# Tuning a helical minibinder against a bacterial signaling protein

The target was a sensor histidine kinase/response regulator from Zetaproteobacteria, possibly just one domain of it. All structures and binding effects here came from computational prediction, not laboratory measurement.

Target sequence: MSDYITEALQNRRVLIADDDTAVRKLLVKIMTKKGFDVTDAEDGKRALELYRHAAGGFDLLMTDICMPEMNGCDLIREIRRQDQCLPIIVVSGYADPDLVIEIEACNATLFEKPIDFRALYQCLDSLQSVGSN

Starting binder: DPKEARKEFLKDTLQRIMRELFRLTDLIKYYARRNKGGSPEARFVLRVLKRFRIDIIEQFIEALDEFEEAIEE

In silico complex, binder last:
Amino acid sequence: MSDYITEALQNRRVLIADDDTAVRKLLVKIMTKKGFDVTDAEDGKRALELYRHAAGGFDLLMTDICMPEMNGCDLIREIRRQDQCLPIIVVSGYADPDLVIEIEACNATLFEKPIDFRALYQCLDSLQSVGSN
Amino acid sequence: DPKEARKEFLKDTLQRIMRELFRLTDLIKYYARRNKGGSPEARFVLRVLKRFRIDIIEQFIEALDEFEEAIEE
Repeated sequence: MSDYITEALQNRRVLIADDDTAVRKLLVKIMTKKGFDVTDAEDGKRALELYRHAAGGFDLLMTDICMPEMNGCDLIREIRRQDQCLPIIVVSGYADPDLVIEIEACNATLFEKPIDFRALYQCLDSLQSVGSN
Repeated sequence: DPKEARKEFLKDTLQRIMRELFRLTDLIKYYARRNKGGSPEARFVLRVLKRFRIDIIEQFIEALDEFEEAIEE
């Protein structure tokens, strides 16, 4: 009983992948204020390594598409090979229809840049609504 | 309702600053590429934009702190 309650009160964990240091740090601040425990990565290869080695896993992935080493689409594909349920938020400066189709096929949510703060906060609230608000 | 109006104002403020930050980030990327081409003008503009982006991030953090205080009431 007490162990279950303690775990239910722990912050949800997010992995943030974005190669722009200033944007990545801003997202870290937003997610920290929203109550997440944040892990960040500067490219997709590092993000995938962190995902694979994280004891206890992650509750959310936030990833940019255009990153060096491994782009966000490749990252999402690799994660989806073992985790079909992880919520994924994709941030993109492109509105390429083929990209949108691929992201939807991977069961991920797309946010075009510049990120709509109201939409982002509403999305995060819905992810956290179980057990808090 | 004054409390709800304040929250909406802060959301609007955060949204405007975030748009400004991303527009500035695009400009920085543009001039960063031109700087690799050896343009002295691009190097100067890049330095100015990067300093301005730091100020914009600080403004965002301050507004975010105010917003989080407002929703905790």

The 73-residue binder rested two helices against the target. Its first helix lay along the target's K113–D116 loop and neighboring F117 and R118, while its second ran past target A22, L26, I30, K33 and Y121. Salt bridges to target D20, K33 and R118 bordered a largely hydrophobic center.

Each trial was compared with the parent, the best design up to that point. Residues belong to the binder unless labeled as the target's.

## Trial 1: L21F + I57F

L21 touched target L26, and I57 touched target A22. The pair was predicted to be highly advantageous and became the parent. F21 spread across target A22, V23 and L26, while F57 met target K25 and L26. The larger rings probably covered this hydrophobic helix face more fully, though their separate contributions are unknown.

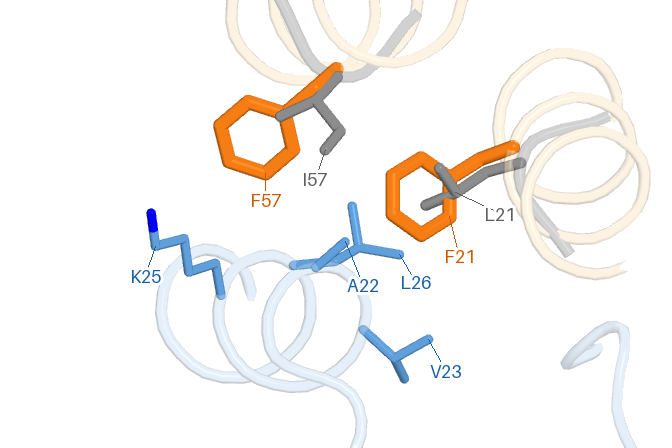
L21F + I57F near target A22, V23, K25 and L26, with old side chains gray, new ones orange and target residues blue. Dashes in these pictures mark polar contacts in a single prediction; the description keeps to bonds found in a majority of the models.

## Trial 2: K11L + R19N

K11 sat close to the similarly charged target R118, and R19 lay against target P114. These substitutions were predicted to be advantageous and were carried forward. L11 reached target F117, N19 stayed on the proline, and Q15 gained hydrogen bonds to the backbone of target I115 and F117. Relieving charge repulsion plausibly helped, even though D12 lost its salt bridge to target R118.

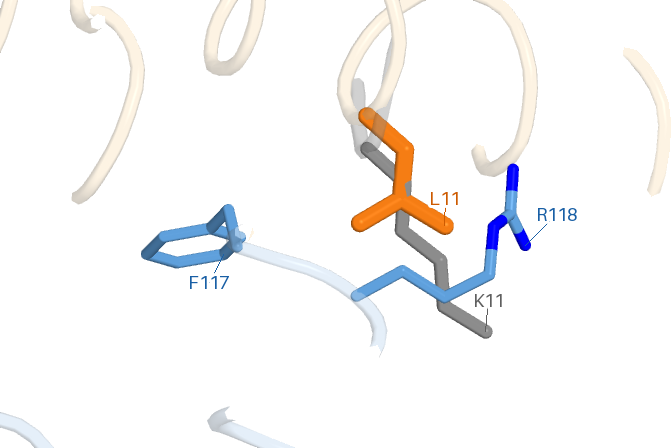
K11L beside target F117 and R118.

## Trial 3: L14Y + E68T

L14 contacted target F117, while E68 touched target K33 and hydrogen-bonded to target Y121. The change was predicted to be severely damaging. Y14 found no stable partner, T68 only grazed the target, and L11 lost target F117. Tyrosine may have been too bulky at position 14, but this trial alone could not assign blame.

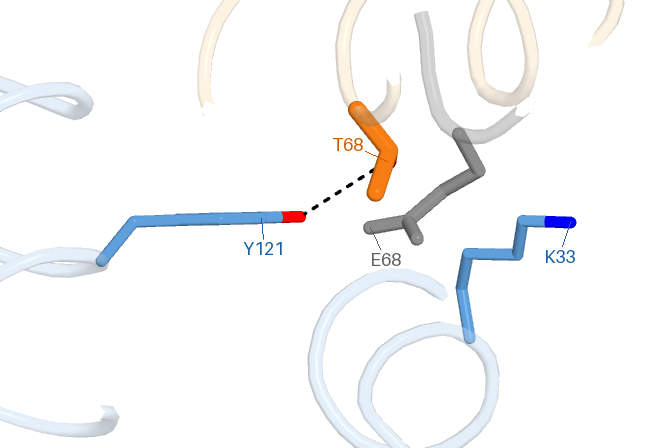
E68T beside target K33 and Y121.

## Trial 4: N19D + E68S

N19 rested on target P114, and E68 bridged target K33 and Y121. Predicted to be tolerated, the pair left the parent in place. D19 kept the proline contact, while S68 hardly reached either partner. The glutamate's hydrogen bond thus looked dispensable, making L14Y the likelier problem in trial 3.

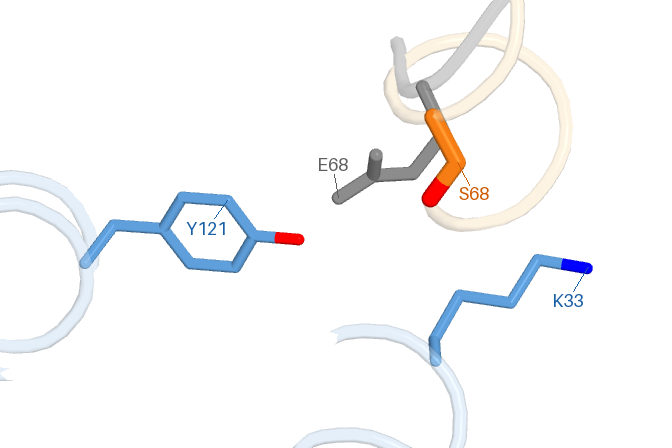
E68S near target K33 and Y121.

## Trial 5: F21L + F22L

F21 covered target A22, V23 and L26; F22 lay among target V23, L26, K113, P114 and I115. The double leucine was predicted to be very damaging. L21 retained only target L26, and L22 only target P114. Hydrophobicity alone apparently could not replace the reach of the rings.

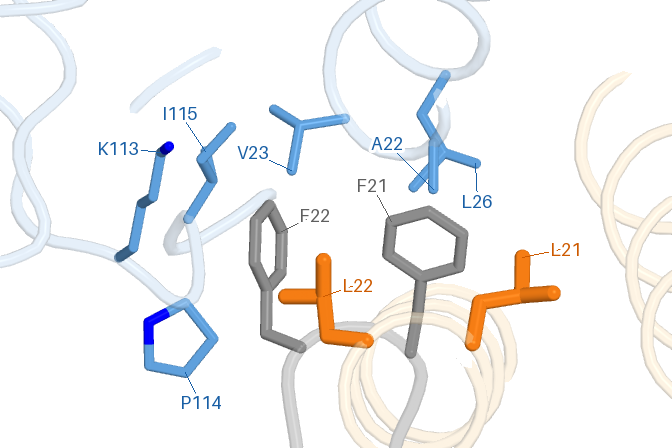
F21L + F22L with target A22, V23, L26, K113, P114 and I115.

## Trial 6: F22Y + F57L

F22 spanned the target's helix and loop, and F57 touched target K25 and L26. This combination was predicted to be tolerated, with no gain over the parent. Y22 kept the phenylalanine's partners except target L26, and L57 kept both of its own. Position 22 seemed to accept another ring, while position 57 could do without one.

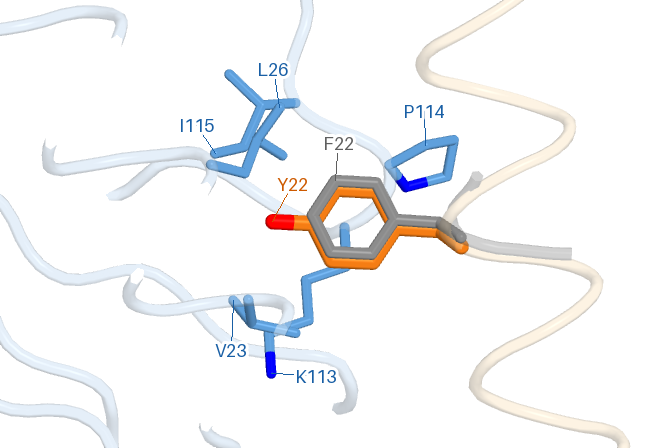
F22Y among target V23, L26, K113, P114 and I115.

## Trial 7: F21D + E68Y

F21 sat on target A22, V23 and L26, and E68 beside target K33 and Y121. The substitutions were predicted to be severely damaging. No reliable binding arrangement emerged, so contacts could not explain the result. Burying aspartate against a hydrophobic patch would be costly, though the tyrosine may have contributed.

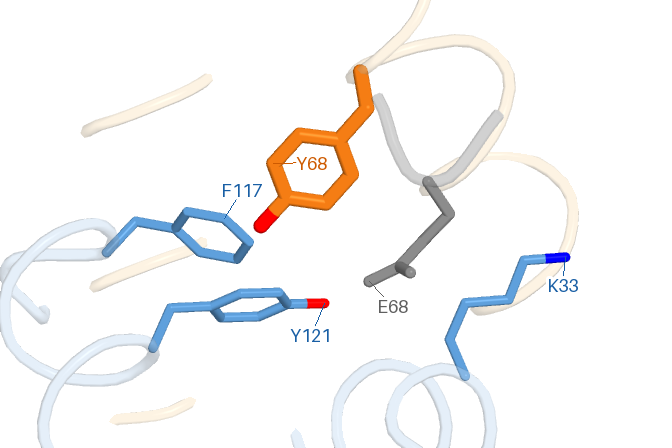
E68Y overlaid on the parent's pose, with target K33, F117 and Y121.

## Trial 8: F22D + R53Y

F22 linked target V23 and L26 to the loop, while R53 touched target A22 and formed a salt bridge with target D20. Together, the replacements were predicted to be highly damaging. The binder's placement became uncertain. One plausible cause was swapping a central ring for a short, charged side chain.

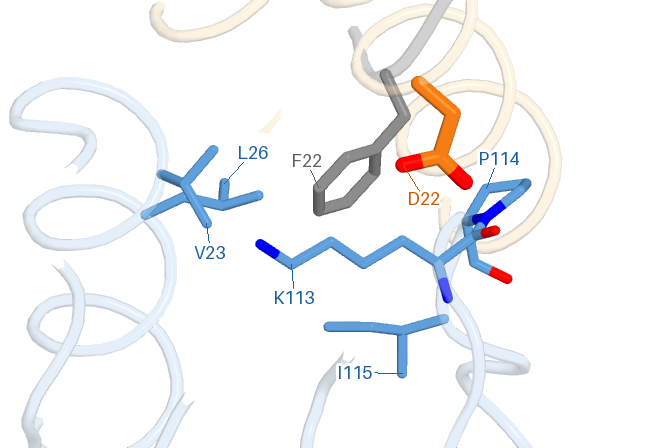
F22D overlaid on the parent's pose, with target V23, L26, K113, P114 and I115.

## Trial 9: N19D + F22E

Both N19 and F22 touched target P114, with F22 extending to target V23 and L26. This variant was predicted to be damaging. D19 only brushed the proline. E22 stayed near target K113 and P114 and hydrogen-bonded to the target's I115 backbone, but lost the helix. Since N19D had been tolerated in trial 4, the missing ring was the stronger suspect.

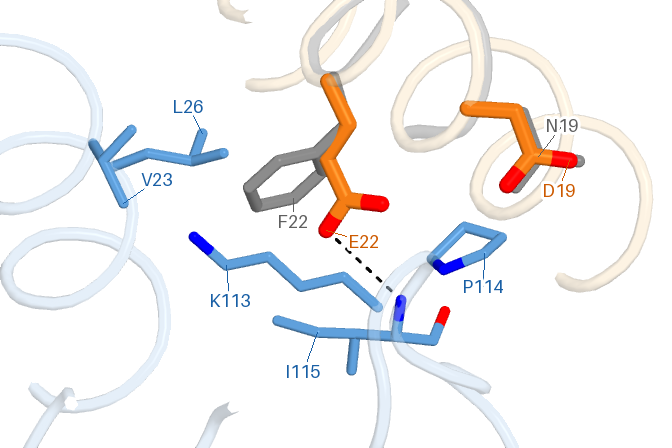
N19D + F22E near target V23, L26, K113, P114 and I115.

## Trial 10: Q15W + R53E

Q15 touched target D116 and hydrogen-bonded to the backbone of target I115 and F117; R53 paired with target D20. The effect was predicted to be strongly damaging. W15 kept the aspartate contact but neither hydrogen bond, and E53 touched only target A22. Losing the backbone anchor, bringing a negative charge near target D20, or both could account for this.

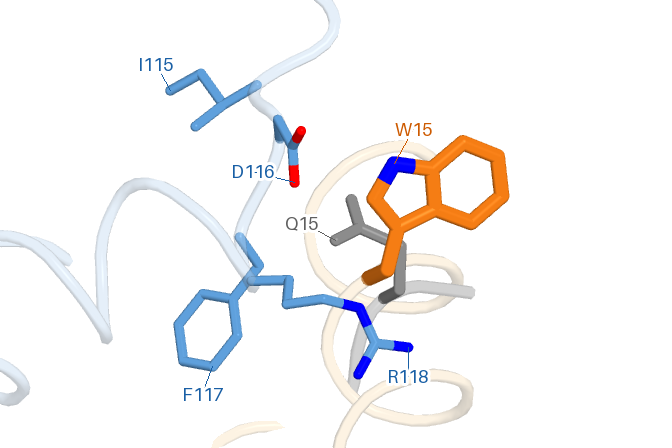
Q15W beside target I115, D116, F117 and R118.

## Trial 11: F22M + D65Y

F22 sat between the target's helix and loop, and D65 formed a salt bridge with target K33. Changing both was predicted to be damaging. M22 held only target V23, and Y65 touched the lysine without pairing charges. Either loss could have mattered.

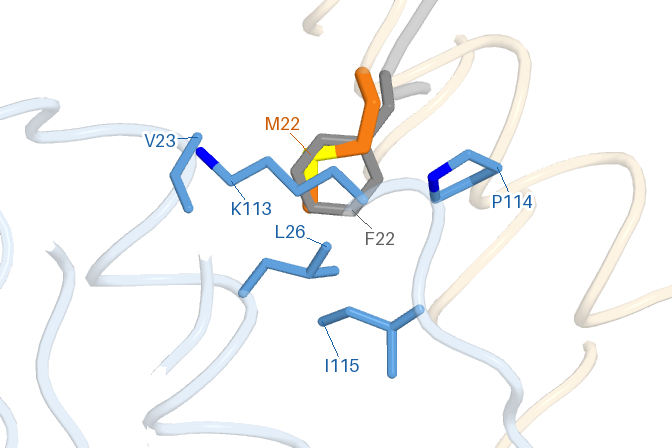
F22M with target V23, L26, K113, P114 and I115.

## Trial 12: F22Y + R53L

F22 contacted target V23, L26 and the loop, while R53 engaged target D20 and A22. These substitutions were predicted to be tolerated, and the parent stayed. Y22 again preserved most of the ring's contacts. L53 scarcely met target A22, but binder K29 took over the salt bridge to target D20, perhaps compensating.

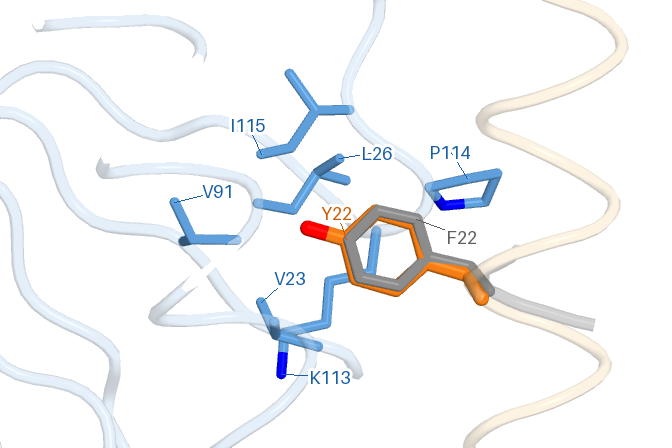
F22Y among target V23, L26, V91, K113, P114 and I115.

## Trial 13: F21N + F60Y

F21 lay over target A22, V23 and L26, and F60 against target L26, I30 and F117. The pair was predicted to be severely damaging. No dependable pose remained to inspect. Both substitutions added polar groups to the hydrophobic center, where shedding water was probably unfavorable.

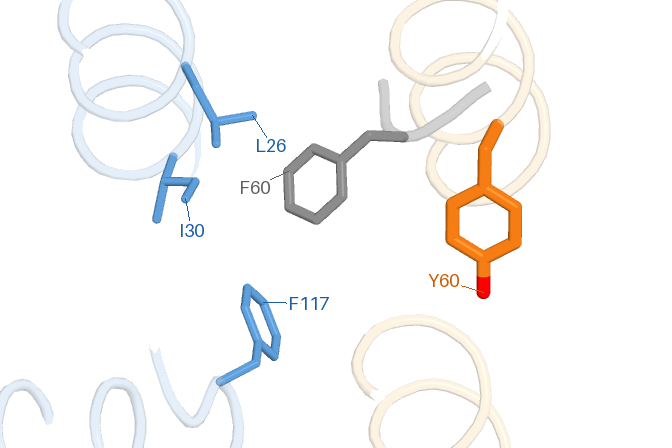
F60Y overlaid on the parent's pose, with target L26, I30 and F117.

## Trial 14: R53I + F60V

R53 paired with target D20, and F60 touched target L26, I30 and F117. The change was predicted to be tolerated, though it did not displace the parent. I53 made little contact and V60 kept only target L26. The contacts do not explain why this cost so little, but neither original side chain appeared essential.

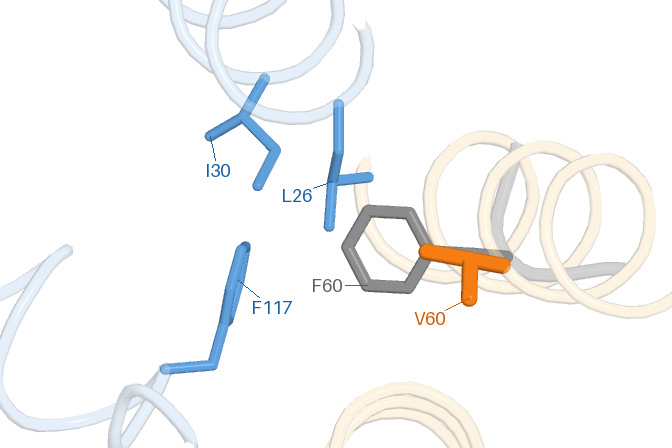
F60V near target L26, I30 and F117.

## Trial 15: F22V + F57M

F22 reached from target V23 and L26 to the loop, and F57 lay along target K25 and L26. Replacing them was predicted to be very damaging. V22 retained just target K113 and P114, while M57 skimmed target A22 and L26. Valine was probably too short to span the site, and the looser contact at position 57 may have added to the loss.

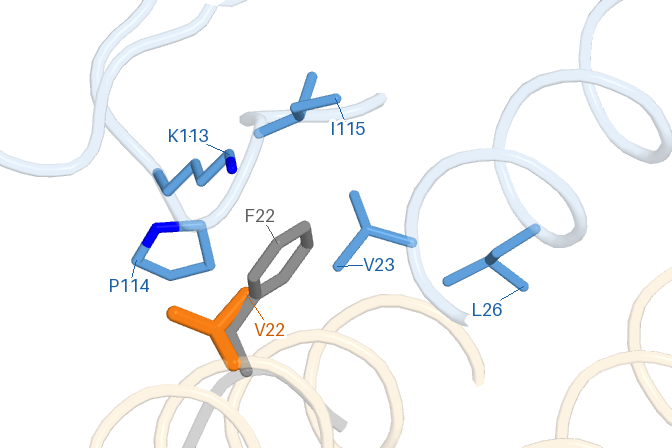
F22V with target V23, L26, K113, P114 and I115.

## Trial 16: T25V + E68V

T25 grazed target D20 and V23, while E68 contacted target K33 and Y121. The two valines were predicted to be advantageous, and this design became the parent. V25 settled against target V23; V68 made little contact, but I71 gained target Y121. Binder K29 also replaced R53 as the salt-bridge partner of target D20. Exchanging threonine's hydroxyl for a methyl may have suited the hydrophobic patch, although neither substitution was tested alone.

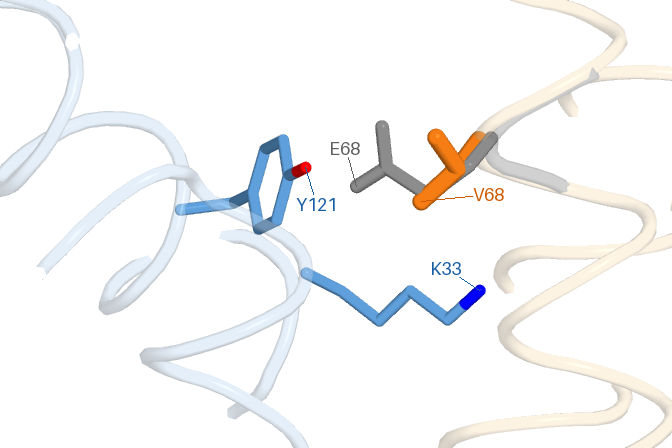
E68V beside target K33 and Y121.

## Trial 17: K29Q + F67Y

Binder K29 paired with target D20, and F67 touched target F117 and Y121. The variant was predicted to be tolerated and was not adopted. Q29 hydrogen-bonded to the aspartate, and Y67 kept both aromatic partners. Similar interactions apparently sufficed at these positions.

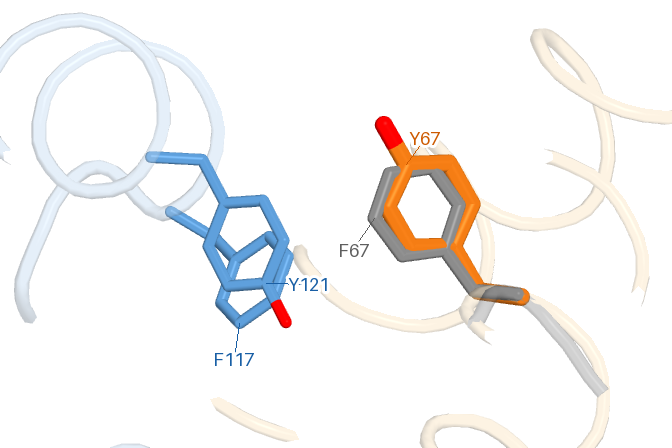
F67Y against target F117 and Y121.

## Trial 18: M18Q + F57H

M18 touched target L26, I115 and F117, and F57 touched target K25 and L26. This pair was predicted to be damaging. H57 kept its partners, while Q18 hydrogen-bonded to the target's I115 backbone but lost target L26 and F117. The new bond probably could not repay the reduced hydrophobic coverage.

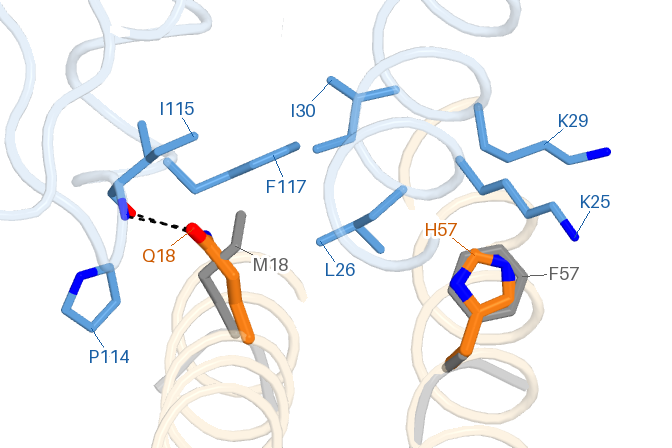
M18Q + F57H near target K25, L26, K29, I30, P114, I115 and F117.

## The resulting design

The best design came from trial 16 and carried K11L + R19N + L21F + T25V + I57F + E68V. It was predicted to bind far better than the starting design, with a confidently modeled interface.

Final binder: DPKEARKEFLLDTLQRIMNEFFRLVDLIKYYARRNKGGSPEARFVLRVLKRFRIDIFEQFIEALDEFVEAIEE

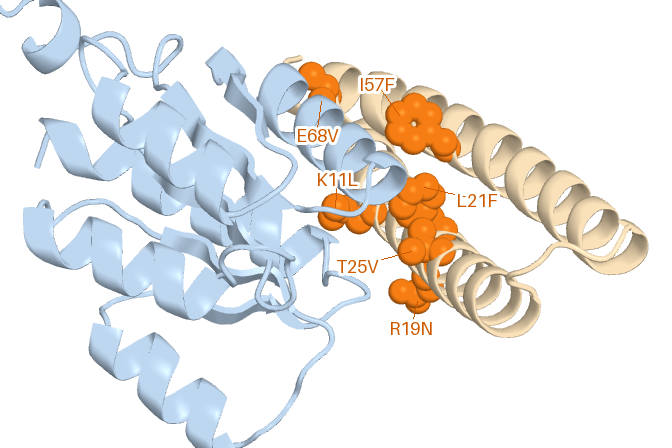
The final complex, with the target pale blue, the binder pale orange and side chains that differ from the start as orange spheres.

## What this target wants

The predictions favored hydrophobic coverage of target A22, V23, L26, I115 and F117. That meant phenylalanine at binder position 21 and phenylalanine or tyrosine at 22, supported by L11, L14, M18 and V25. Phenylalanine or leucine suited position 57, and phenylalanine or tyrosine suited 67. Position 60 could shrink to valine.

Among polar contacts, the predictions favored keeping Q15 against the target's backbone and a salt-bridge or hydrogen-bond partner near target D20. Positions 19, 53 and 68 accepted several side chains.

They disfavored designs with smaller or charged residues at 21 and 22, more polar residues in the hydrophobic center, or bulky rings at 14 and 15, and a lysine at 11 beside target R118 also looked worth avoiding. Because substitutions always came in pairs, these preferences remain inferences, best supported at position 22.